Scientist: The target is the bacterial large ribosomal subunit protein uL23: MSKPLHEILERPVITEKSVKLSQAGRYTFRCKTSANKIEIKAAIETVYEVEVANVNTLIMKGKTKQVGRARKGRTSDYKKAIVTLAPDAKATRLKEIFEGA

The starting binder is a nanobody: EVQLLESGGGLVQPGGSLRLSCAASGFTVSKYYMSWVRQAPGKGPEWVSGIFPKDELIYYADSVKGRFTISRDNSKNTLYLQMNSLRAEDTAVYYCARPRPGEISFEGAYRGQGTLVTVSS

The two are predicted to dock like this:
């Protein structure tokens, strides 16, 4: 199985709640459902130049939405990862993303 | 300043071997996901292989699995791609790559100028 970086991480999840979590060193990401915690940790450490202490994941079910007249669609499932940084981790890039700096 | 310098390409016959090198400066190769990506004339880039900083996470595209080996020498800060059993389909410019800070996509990666591999009779 080939697994380029793009098949692990999709994008940061920026919400009011995730921004508050980031102030405690916990950062939220949307990941491929096939990615495991070890891969997510490795990808975050290399992309954002941080040390990760822990990764918590959960599967988020896709939402039903109206796609066209009388047609219903469903957004894809994804894995939400909450990444806790090691103490004193230097999170310059993540802070810029989550705090809007 | 992050710099990547690929070398080792050349003309080789089918079934032959080449070893590509990627000398890195401005960062420590062992601390990043590093990858080889190739681009054949008139085609889009194709991921070939990647290696994560933790020891056991090495990946290959199916088209090269069993023929190519990614490795690194941390004392020389250099990434390698050993290419065996080369085929005409392997003809491409080969790039080594590292993600830019905060960039998940390959298109935003640091890359060198590439090294040309031509596999032809």
């Amino acid at each position: 199985m080939s697994k380029p970086l793009h098949e692990i991480l999709e994008r940061p999840v920026i919400t009011e709640k995730s921004v508050k979590l980031s102030q405690a060193g916990r950062y939220t990401f949307r990941c491929k459902t096939s990615a495991n915690k070890i891969e997510i940790k490795a990808a975050i450490e290399t992309v954002y130049e941080v040390e990760v202490a822990n990764v918590n994941t959960l599967i988020m079910k896709g939402k039903t939405k109206q796609v066209g007249r009388a047609r219903k669609g469903r957004t894809s499932d994804y894995k939400k990862a909450i990444v806790t940084l090691a103490p004193d981790a230097k999170a310059t890039r993540l802070k810029e993303i989550f705090e809007g700096a | 300043e992050v710099q990547l310098l690929e070398s080792g390409g050349g003309l080789v016959q089918p079934g032959g071997s080449l070893r590509l090198s990627c000398a890195a400066s401005g960062f420590t190769v062992s601390k990043y996901y590093m990858s080889w990506v190739r681009q054949a004339p008139g085609k889009g880039p194709e991921w070939v292989s990647g290696i994560f900083p933790k020891d056991e996470l090495i990946y290959y595209a199916d088209s090269v699995k069993g023929r190519f080996t990614i490795s690194r020498d941390n004392s020389k800060n250099t990434l390698y791609l050993q290419m065996n059993s080369l085929r005409a389909e392997d003809t491409a410019v080969y790039y080594c790559a590292r993600p830019r800070p905060g960039e998940i996509s390959f298109e935003g990666a640091y890359r060198g100028q590439g090294t040309l591999v031509t596999v032809s009779s």

Where do they meet?

Colleague: Mostly on the target's helices, though every structure and binding effect here is computed rather than measured. Numbering runs sequentially along each chain. The binder's Tyr33, Phe52, Pro99 and Ile104 cover a largely hydrophobic patch that includes target Leu5, Ile8, Leu9, Ala42 and Val47. Around it, binder Tyr32 and Tyr59 hydrogen-bond to target glutamates, and framework Trp47 rests on the target's N-terminal segment.

Scientist: Does Tyr59 to Trp make the nanobody a better binder?

Colleague: No, it is predicted to be a worse one. This CDR2 tyrosine lies against target Lys3 and hydrogen-bonds to target Glu39. The candidate has no reliable pose, but tryptophan is bulkier and lacks the hydroxyl, which may spoil that arrangement.

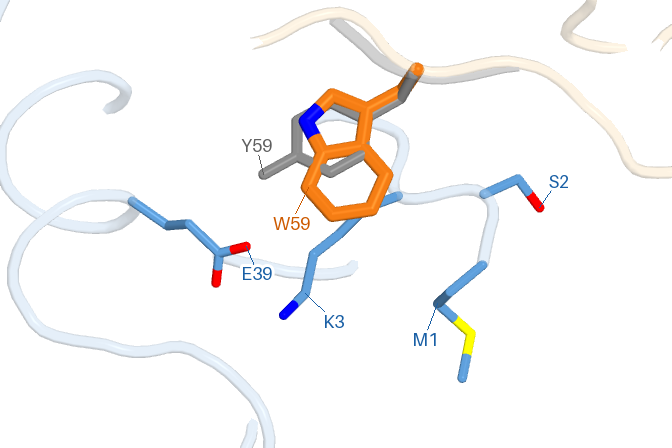
Tyr59 to Trp is overlaid on the earlier pose, with the old side chain gray, the new one orange, and target Met1, Ser2, Lys3 and Glu39 blue. Each close-up shows one of several predicted models, with close polar atoms joined by dashes; the text goes by what most predictions agree on, which may be fewer bonds.

Scientist: Does a candidate with Asp55 to Tyr, Glu103 to Asp, Ile104 to Thr and Glu107 to Leu bind more tightly than the starting design?

Colleague: Yes, it is predicted to, and it becomes the parent, the design that further mutations build on. Asp55 has no lasting contact, whereas Tyr55 lies across target Ile38, Lys41 and Ala42. Thr104 keeps isoleucine's contacts with target Leu9 and Val47 and adds Leu5 and His6. Position 103 still only grazes target Val47, position 107 stays unengaged, and binder Tyr59 gains packing against target Glu39. This candidate alone cannot assign the credit.

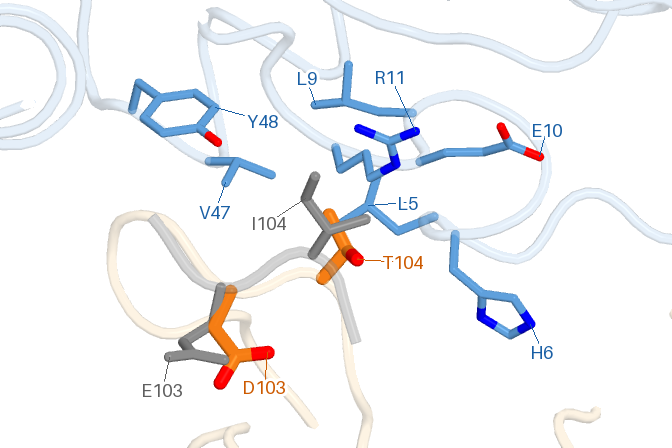
Ile104 to Thr and Glu103 to Asp appear with target Leu5, His6, Leu9 and Val47.

Scientist: What's the likely effect of Tyr32 to Asn, Phe52 to Tyr, Lys54 to Asn and Pro101 to Glu?

Colleague: A large predicted loss in binding, with no dependable pose. In the parent, Tyr32 hydrogen-bonds to target Glu49, Phe52 sits on the hydrophobic patch, and Lys54 forms a salt bridge with target Glu45. All are at risk, and Glu101 could also repel target Glu49, which the proline only brushes.

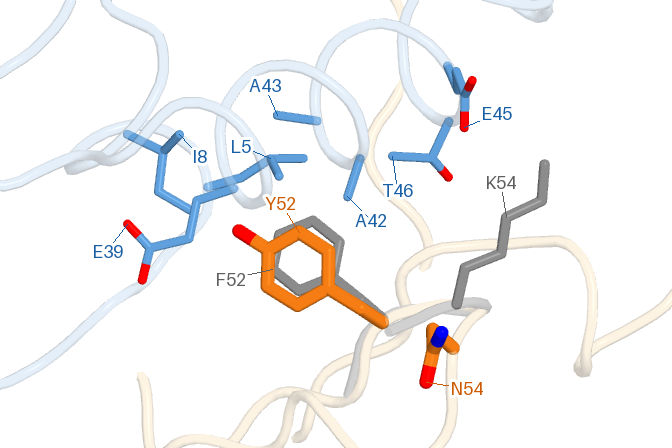
Phe52 to Tyr and Lys54 to Asn are overlaid on the parent's pose beside target Leu5, Ile8, Ala42 and Glu45.

Scientist: Does Gly108 to Ser make it a better binder?

Colleague: Yes, according to the prediction, and the serine is carried forward. Neither residue steadily touches the target, but nearby binder Phe106 now settles against target His6. Serine is less flexible than glycine and may steady CDR3, though that is an inference.

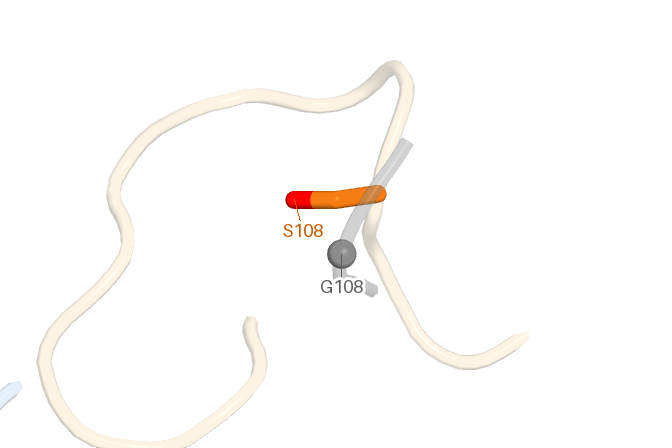
Gly108 to Ser is shown with no target residue close enough to draw.

Scientist: With Tyr55 to Arg, Leu57 to Phe, Gly102 to Leu and Phe106 to Thr, does it bind more tightly than the parent?

Colleague: No, predicted binding is far weaker, and the candidate cannot be placed with confidence. The parent's Tyr55 lies against target Lys41, where arginine might be repelled. Its Leu57 touches target Glu39, Gly102 makes a backbone-to-backbone hydrogen bond with target Val47, and Phe106 meets target His6. Any of these mutations could contribute.

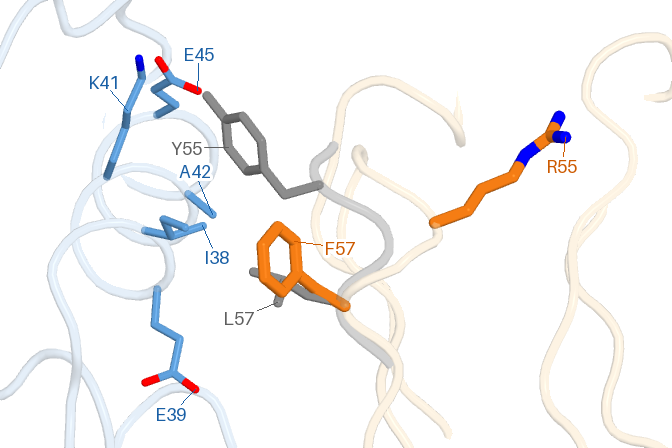
Tyr55 to Arg and Leu57 to Phe are overlaid on the parent's pose near target Ile38, Glu39, Lys41 and Glu45.

Scientist: What's the likely effect of Gly102 to Leu alone?

Colleague: A large loss in computed binding, again without a trustworthy pose. Glycine's hydrogen bond to target Val47 brings the backbones close together. A leucine side chain probably crowds that approach or disfavors the loop shape it requires.

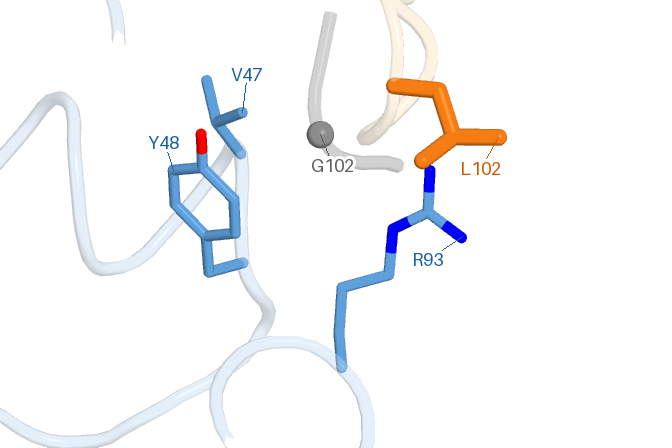
Gly102 to Leu is overlaid on the parent's pose beside target Val47, Tyr48 and Arg93.

Scientist: Does reverting Thr104 to Ile improve the binder?

Colleague: No, it is predicted to bind less well. Isoleucine still touches target His6, Leu9 and Val47, but loses Leu5 and the hydrogen bond to the Leu9 backbone. Even among hydrophobic side chains, an accessible backbone offers a polar partner, which seems to suit threonine's hydroxyl.

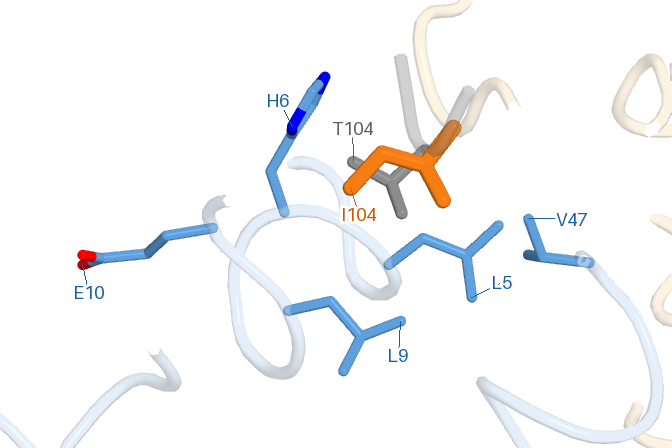
Thr104 to Ile appears with target Leu5, His6, Leu9 and Val47.

Scientist: Does the candidate with Ser30 to Asn, Tyr55 to Arg, Ile58 to Val and Thr104 to Leu bind more tightly than the parent?

Colleague: No, modelled binding is much weaker, and its pose is uncertain. Ser30 and Ile58 have no steady target contacts, so suspicion falls on replacing the Tyr55 ring and removing the Thr104 hydroxyl that bonds to target Leu9. Indirect effects from the other mutations remain possible.

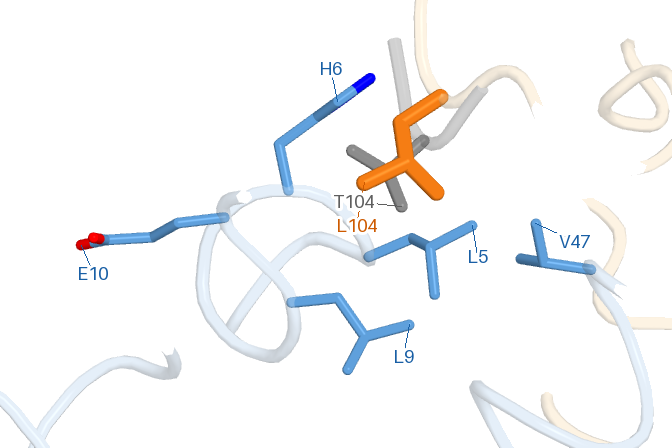
Thr104 to Leu is shown among target Leu5, His6, Leu9 and Val47.

Scientist: What's the likely effect of Phe106 to Asn?

Colleague: A loss in binding is expected. Phenylalanine rests against target His6, while asparagine only skims target Pro4. A small polar amide probably cannot replace the broad face that an aromatic ring offers the histidine.

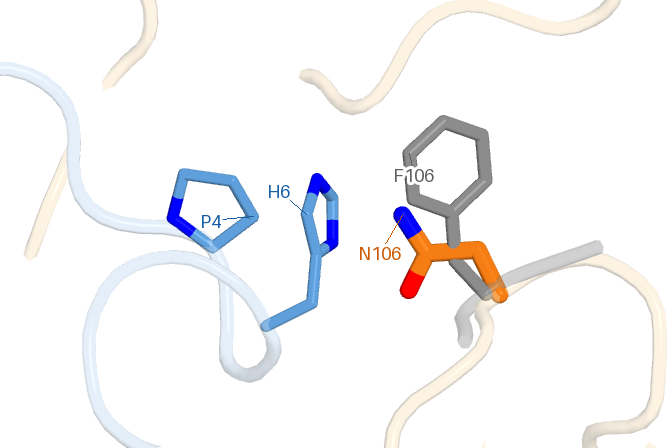
Phe106 to Asn appears beside target Pro4 and His6.

Scientist: Do Tyr32 to Asn, Tyr33 to Leu, Phe52 to Val and Gly102 to Val make a better binder?

Colleague: No, a far worse one in the prediction, with no settled pose. The parent's Tyr32 lies on target Glu49, Tyr33 on target Leu5 and Thr46, and Phe52 on target Leu5, Ile8, Ala42 and Ala43. Smaller side chains may leave gaps there, while valine at 102 may obstruct the backbone pairing. These effects cannot be separated.

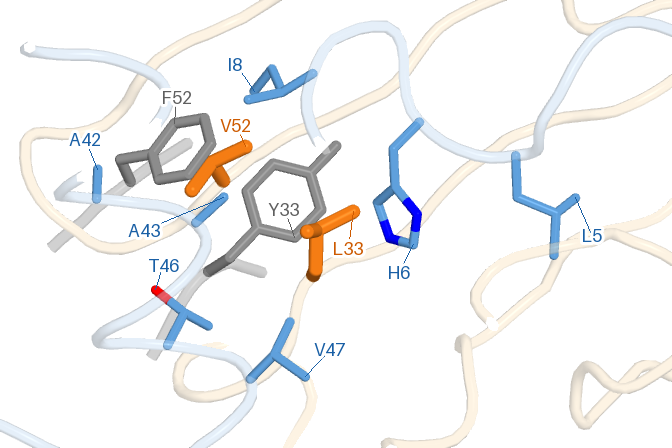
Phe52 to Val and Tyr33 to Leu appear with target Leu5, Ile8, Ala42, Ala43 and Thr46.

Scientist: Does the Tyr55 to Ser candidate hold the target more tightly than the parent?

Colleague: No, its predicted binding is weaker. Tyrosine spans target Ile38, Lys41 and Ala42 and, in this parent, hydrogen-bonds to target Glu45. Serine makes no lasting contact. It also has a hydroxyl, so the ring's reach and surface seem to be what is missing.

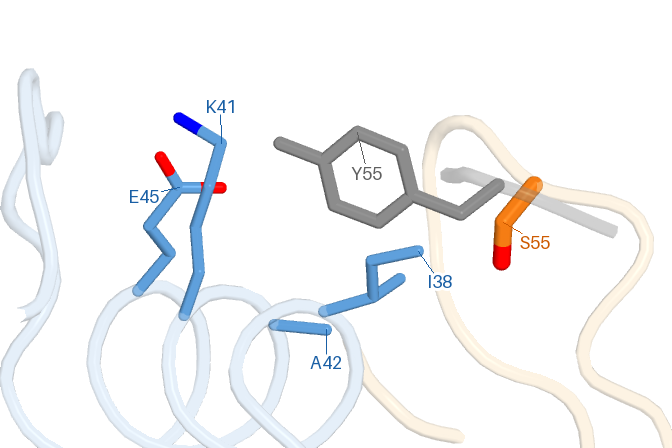
Tyr55 to Ser is shown with target Ile38, Lys41, Ala42 and Glu45.

Scientist: What's the likely effect of Val29 to Phe?

Colleague: A predicted gain in binding, making this the new parent. Neither residue at this CDR1 position steadily contacts the target, although binder Pro101 now rests against target Glu49. The larger side chain might adjust how the loops sit, but the contacts don't establish a cause.

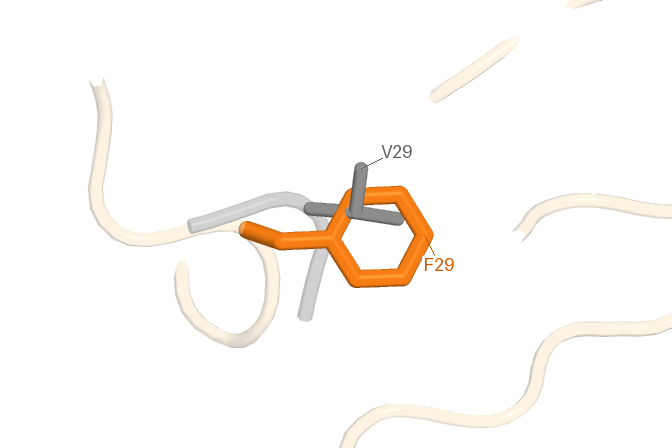
Val29 to Phe is shown with no target residue near enough to include.

Scientist: Do Tyr55 to Gly, Pro99 to Ile, Thr104 to Leu and Leu107 to Glu improve the binder?

Colleague: No, it is predicted to be much worse. Gly55 gives up the tyrosine's packing. Leu104 reaches target Arg11 but loses Leu5, His6 and the Leu9 hydrogen bond. Binder Trp47 also leaves target Pro4, and binder Lys54 loses its salt bridge, while position 107 remains unengaged. Ile99 adds target Val47, and binder Lys31 gains a backbone hydrogen bond to target Thr46, but these apparently cannot compensate.

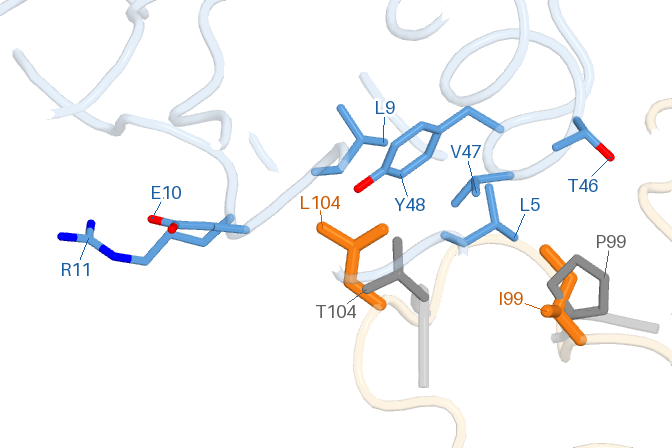
Thr104 to Leu and Pro99 to Ile appear with target Leu5, Leu9, Arg11 and Val47.

Scientist: Does the Phe52 to Arg candidate bind more tightly than the parent?

Colleague: No, computed binding is far weaker, and no convincing pose emerges. Phenylalanine nestles among target Leu5, Ile8, Ala42 and Ala43, all nonpolar. Arginine would probably bury a charge among side chains that cannot balance it, while giving up the ring's fit.

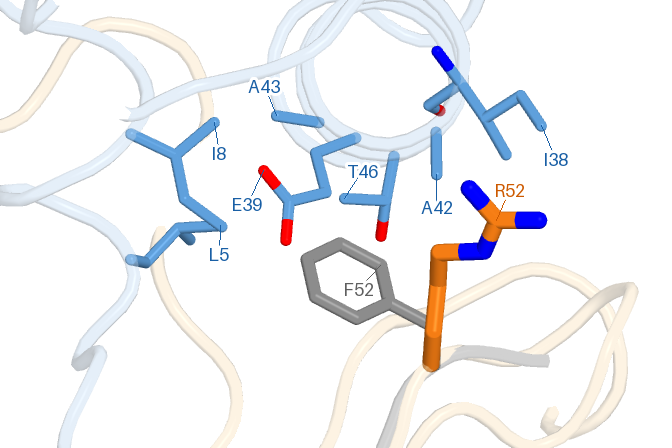
Phe52 to Arg is overlaid on the parent's pose among target Leu5, Ile8, Ala42 and Ala43.

Scientist: What's the likely effect of Phe52 to Leu, Tyr59 to Phe, Arg98 to Ser and Pro101 to Glu?

Colleague: A large predicted loss, with the pose unresolved. Leucine may fill the hydrophobic patch less fully, and Phe59 lacks the hydroxyl for bonding to target Glu39. The parent's Arg98 grazes target Glu49, and Pro101 touches target Glu49 and Arg93, so their replacements also make the binder more negative near an acidic residue. No single cause is isolated.

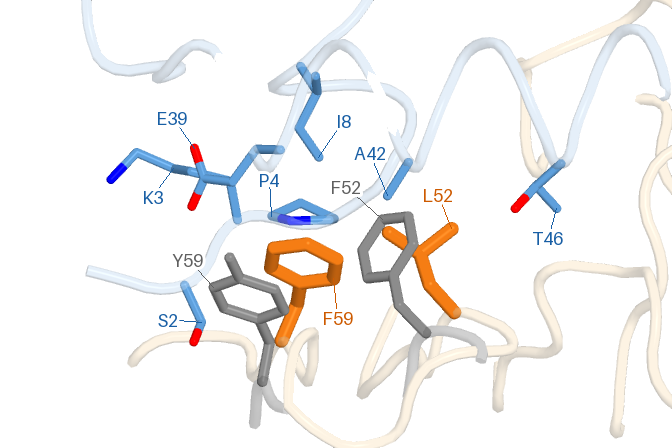
Tyr59 to Phe and Phe52 to Leu appear with target Lys3, Ile8, Glu39 and Ala42.

Scientist: Does Thr104 to Leu on its own make a better binder?

Colleague: No, a worse one is predicted. Like isoleucine, leucine keeps target His6, Leu9 and Val47 but loses Leu5 and the hydrogen bond to the Leu9 backbone. Binder Pro101 also loses its packing on target Arg93. Extra hydrophobic surface seems a poor trade for the hydroxyl.

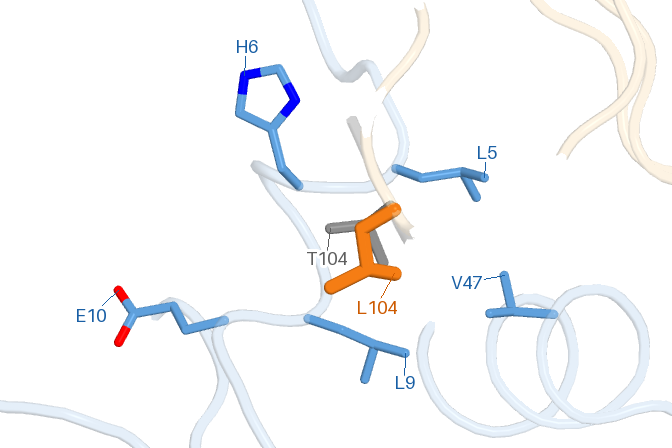
Thr104 to Leu appears beside target Leu5, His6, Leu9, Glu10 and Val47.

Scientist: Does the Thr104 to Trp candidate bind more tightly than the parent?

Colleague: No, predicted binding is far weaker. Tryptophan keeps threonine's packing partners and adds target Glu10, Arg11 and Tyr48, but the hydrogen bond is gone. Its bulk may also strain the fit, so touching more of the target need not help.

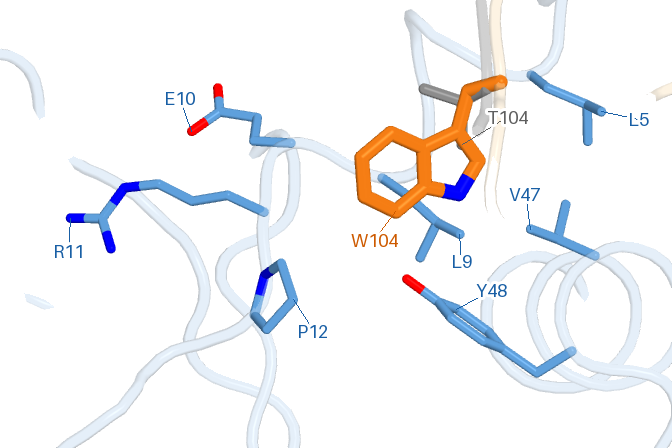
Thr104 to Trp is shown with target Leu9, Glu10, Arg11, Val47 and Tyr48.

Scientist: What's the likely effect of Tyr32 to Phe, Tyr33 to Asn, Tyr59 to Leu and Phe106 to Gln?

Colleague: A large drop in modelled binding, with no reliable placement. Phe32 and Leu59 lack the hydroxyls for bonding to target Glu49 and Glu39, respectively. Asn33 removes a ring from target Leu5 and Thr46, and Gln106 removes one from target His6. Several losses plausibly add up.

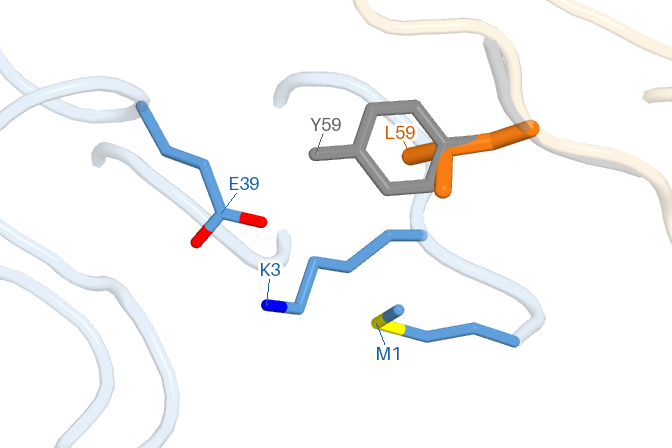
Tyr59 to Leu appears with target Met1, Lys3 and Glu39.

Scientist: Which design comes out best overall?

Colleague: The one carrying Val29 to Phe, Asp55 to Tyr, Glu103 to Asp, Ile104 to Thr, Glu107 to Leu and Gly108 to Ser. It has a confidently modelled interface and is predicted to bind far better than the start. Its sequence is: EVQLLESGGGLVQPGGSLRLSCAASGFTFSKYYMSWVRQAPGKGPEWVSGIFPKYELIYYADSVKGRFTISRDNSKNTLYLQMNSLRAEDTAVYYCARPRPGDTSFLSAYRGQGTLVTVSS

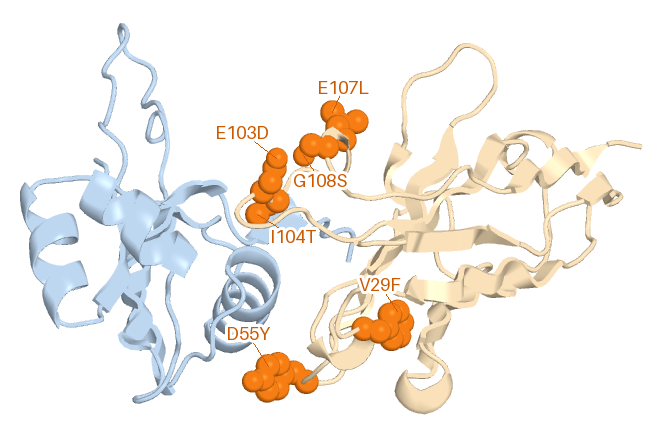
The whole final complex shows the target in pale blue and the binder in pale orange, with side chains that differ from the start as orange spheres.

Scientist: So what does this target want from a binder?

Colleague: The predictions favor aromatic rings against its helices: Phe52 on the nonpolar patch, Tyr55 across target Ile38, Lys41 and Ala42, and Phe106 against target His6. Where CDR3 meets the target's backbone, they favor small residues, with Gly102 pairing with target Val47 and Thr104 hydrogen-bonding to target Leu9.

At the edges, they favor partners for the target's glutamates: binder Tyr59 for Glu39, Lys54 for Glu45 and Tyr32 for Glu49. The case for Lys54 and Tyr32, as for the Tyr33 ring, is less certain because they change only alongside other mutations. Binder Phe29 and Ser108 appear to help indirectly.

The changes to avoid, by these predictions, are a positive charge at binder position 52, a tiny side chain at 55, tryptophan at 59, bulk at 102, a larger hydrophobic residue at 104 and a small polar one at 106.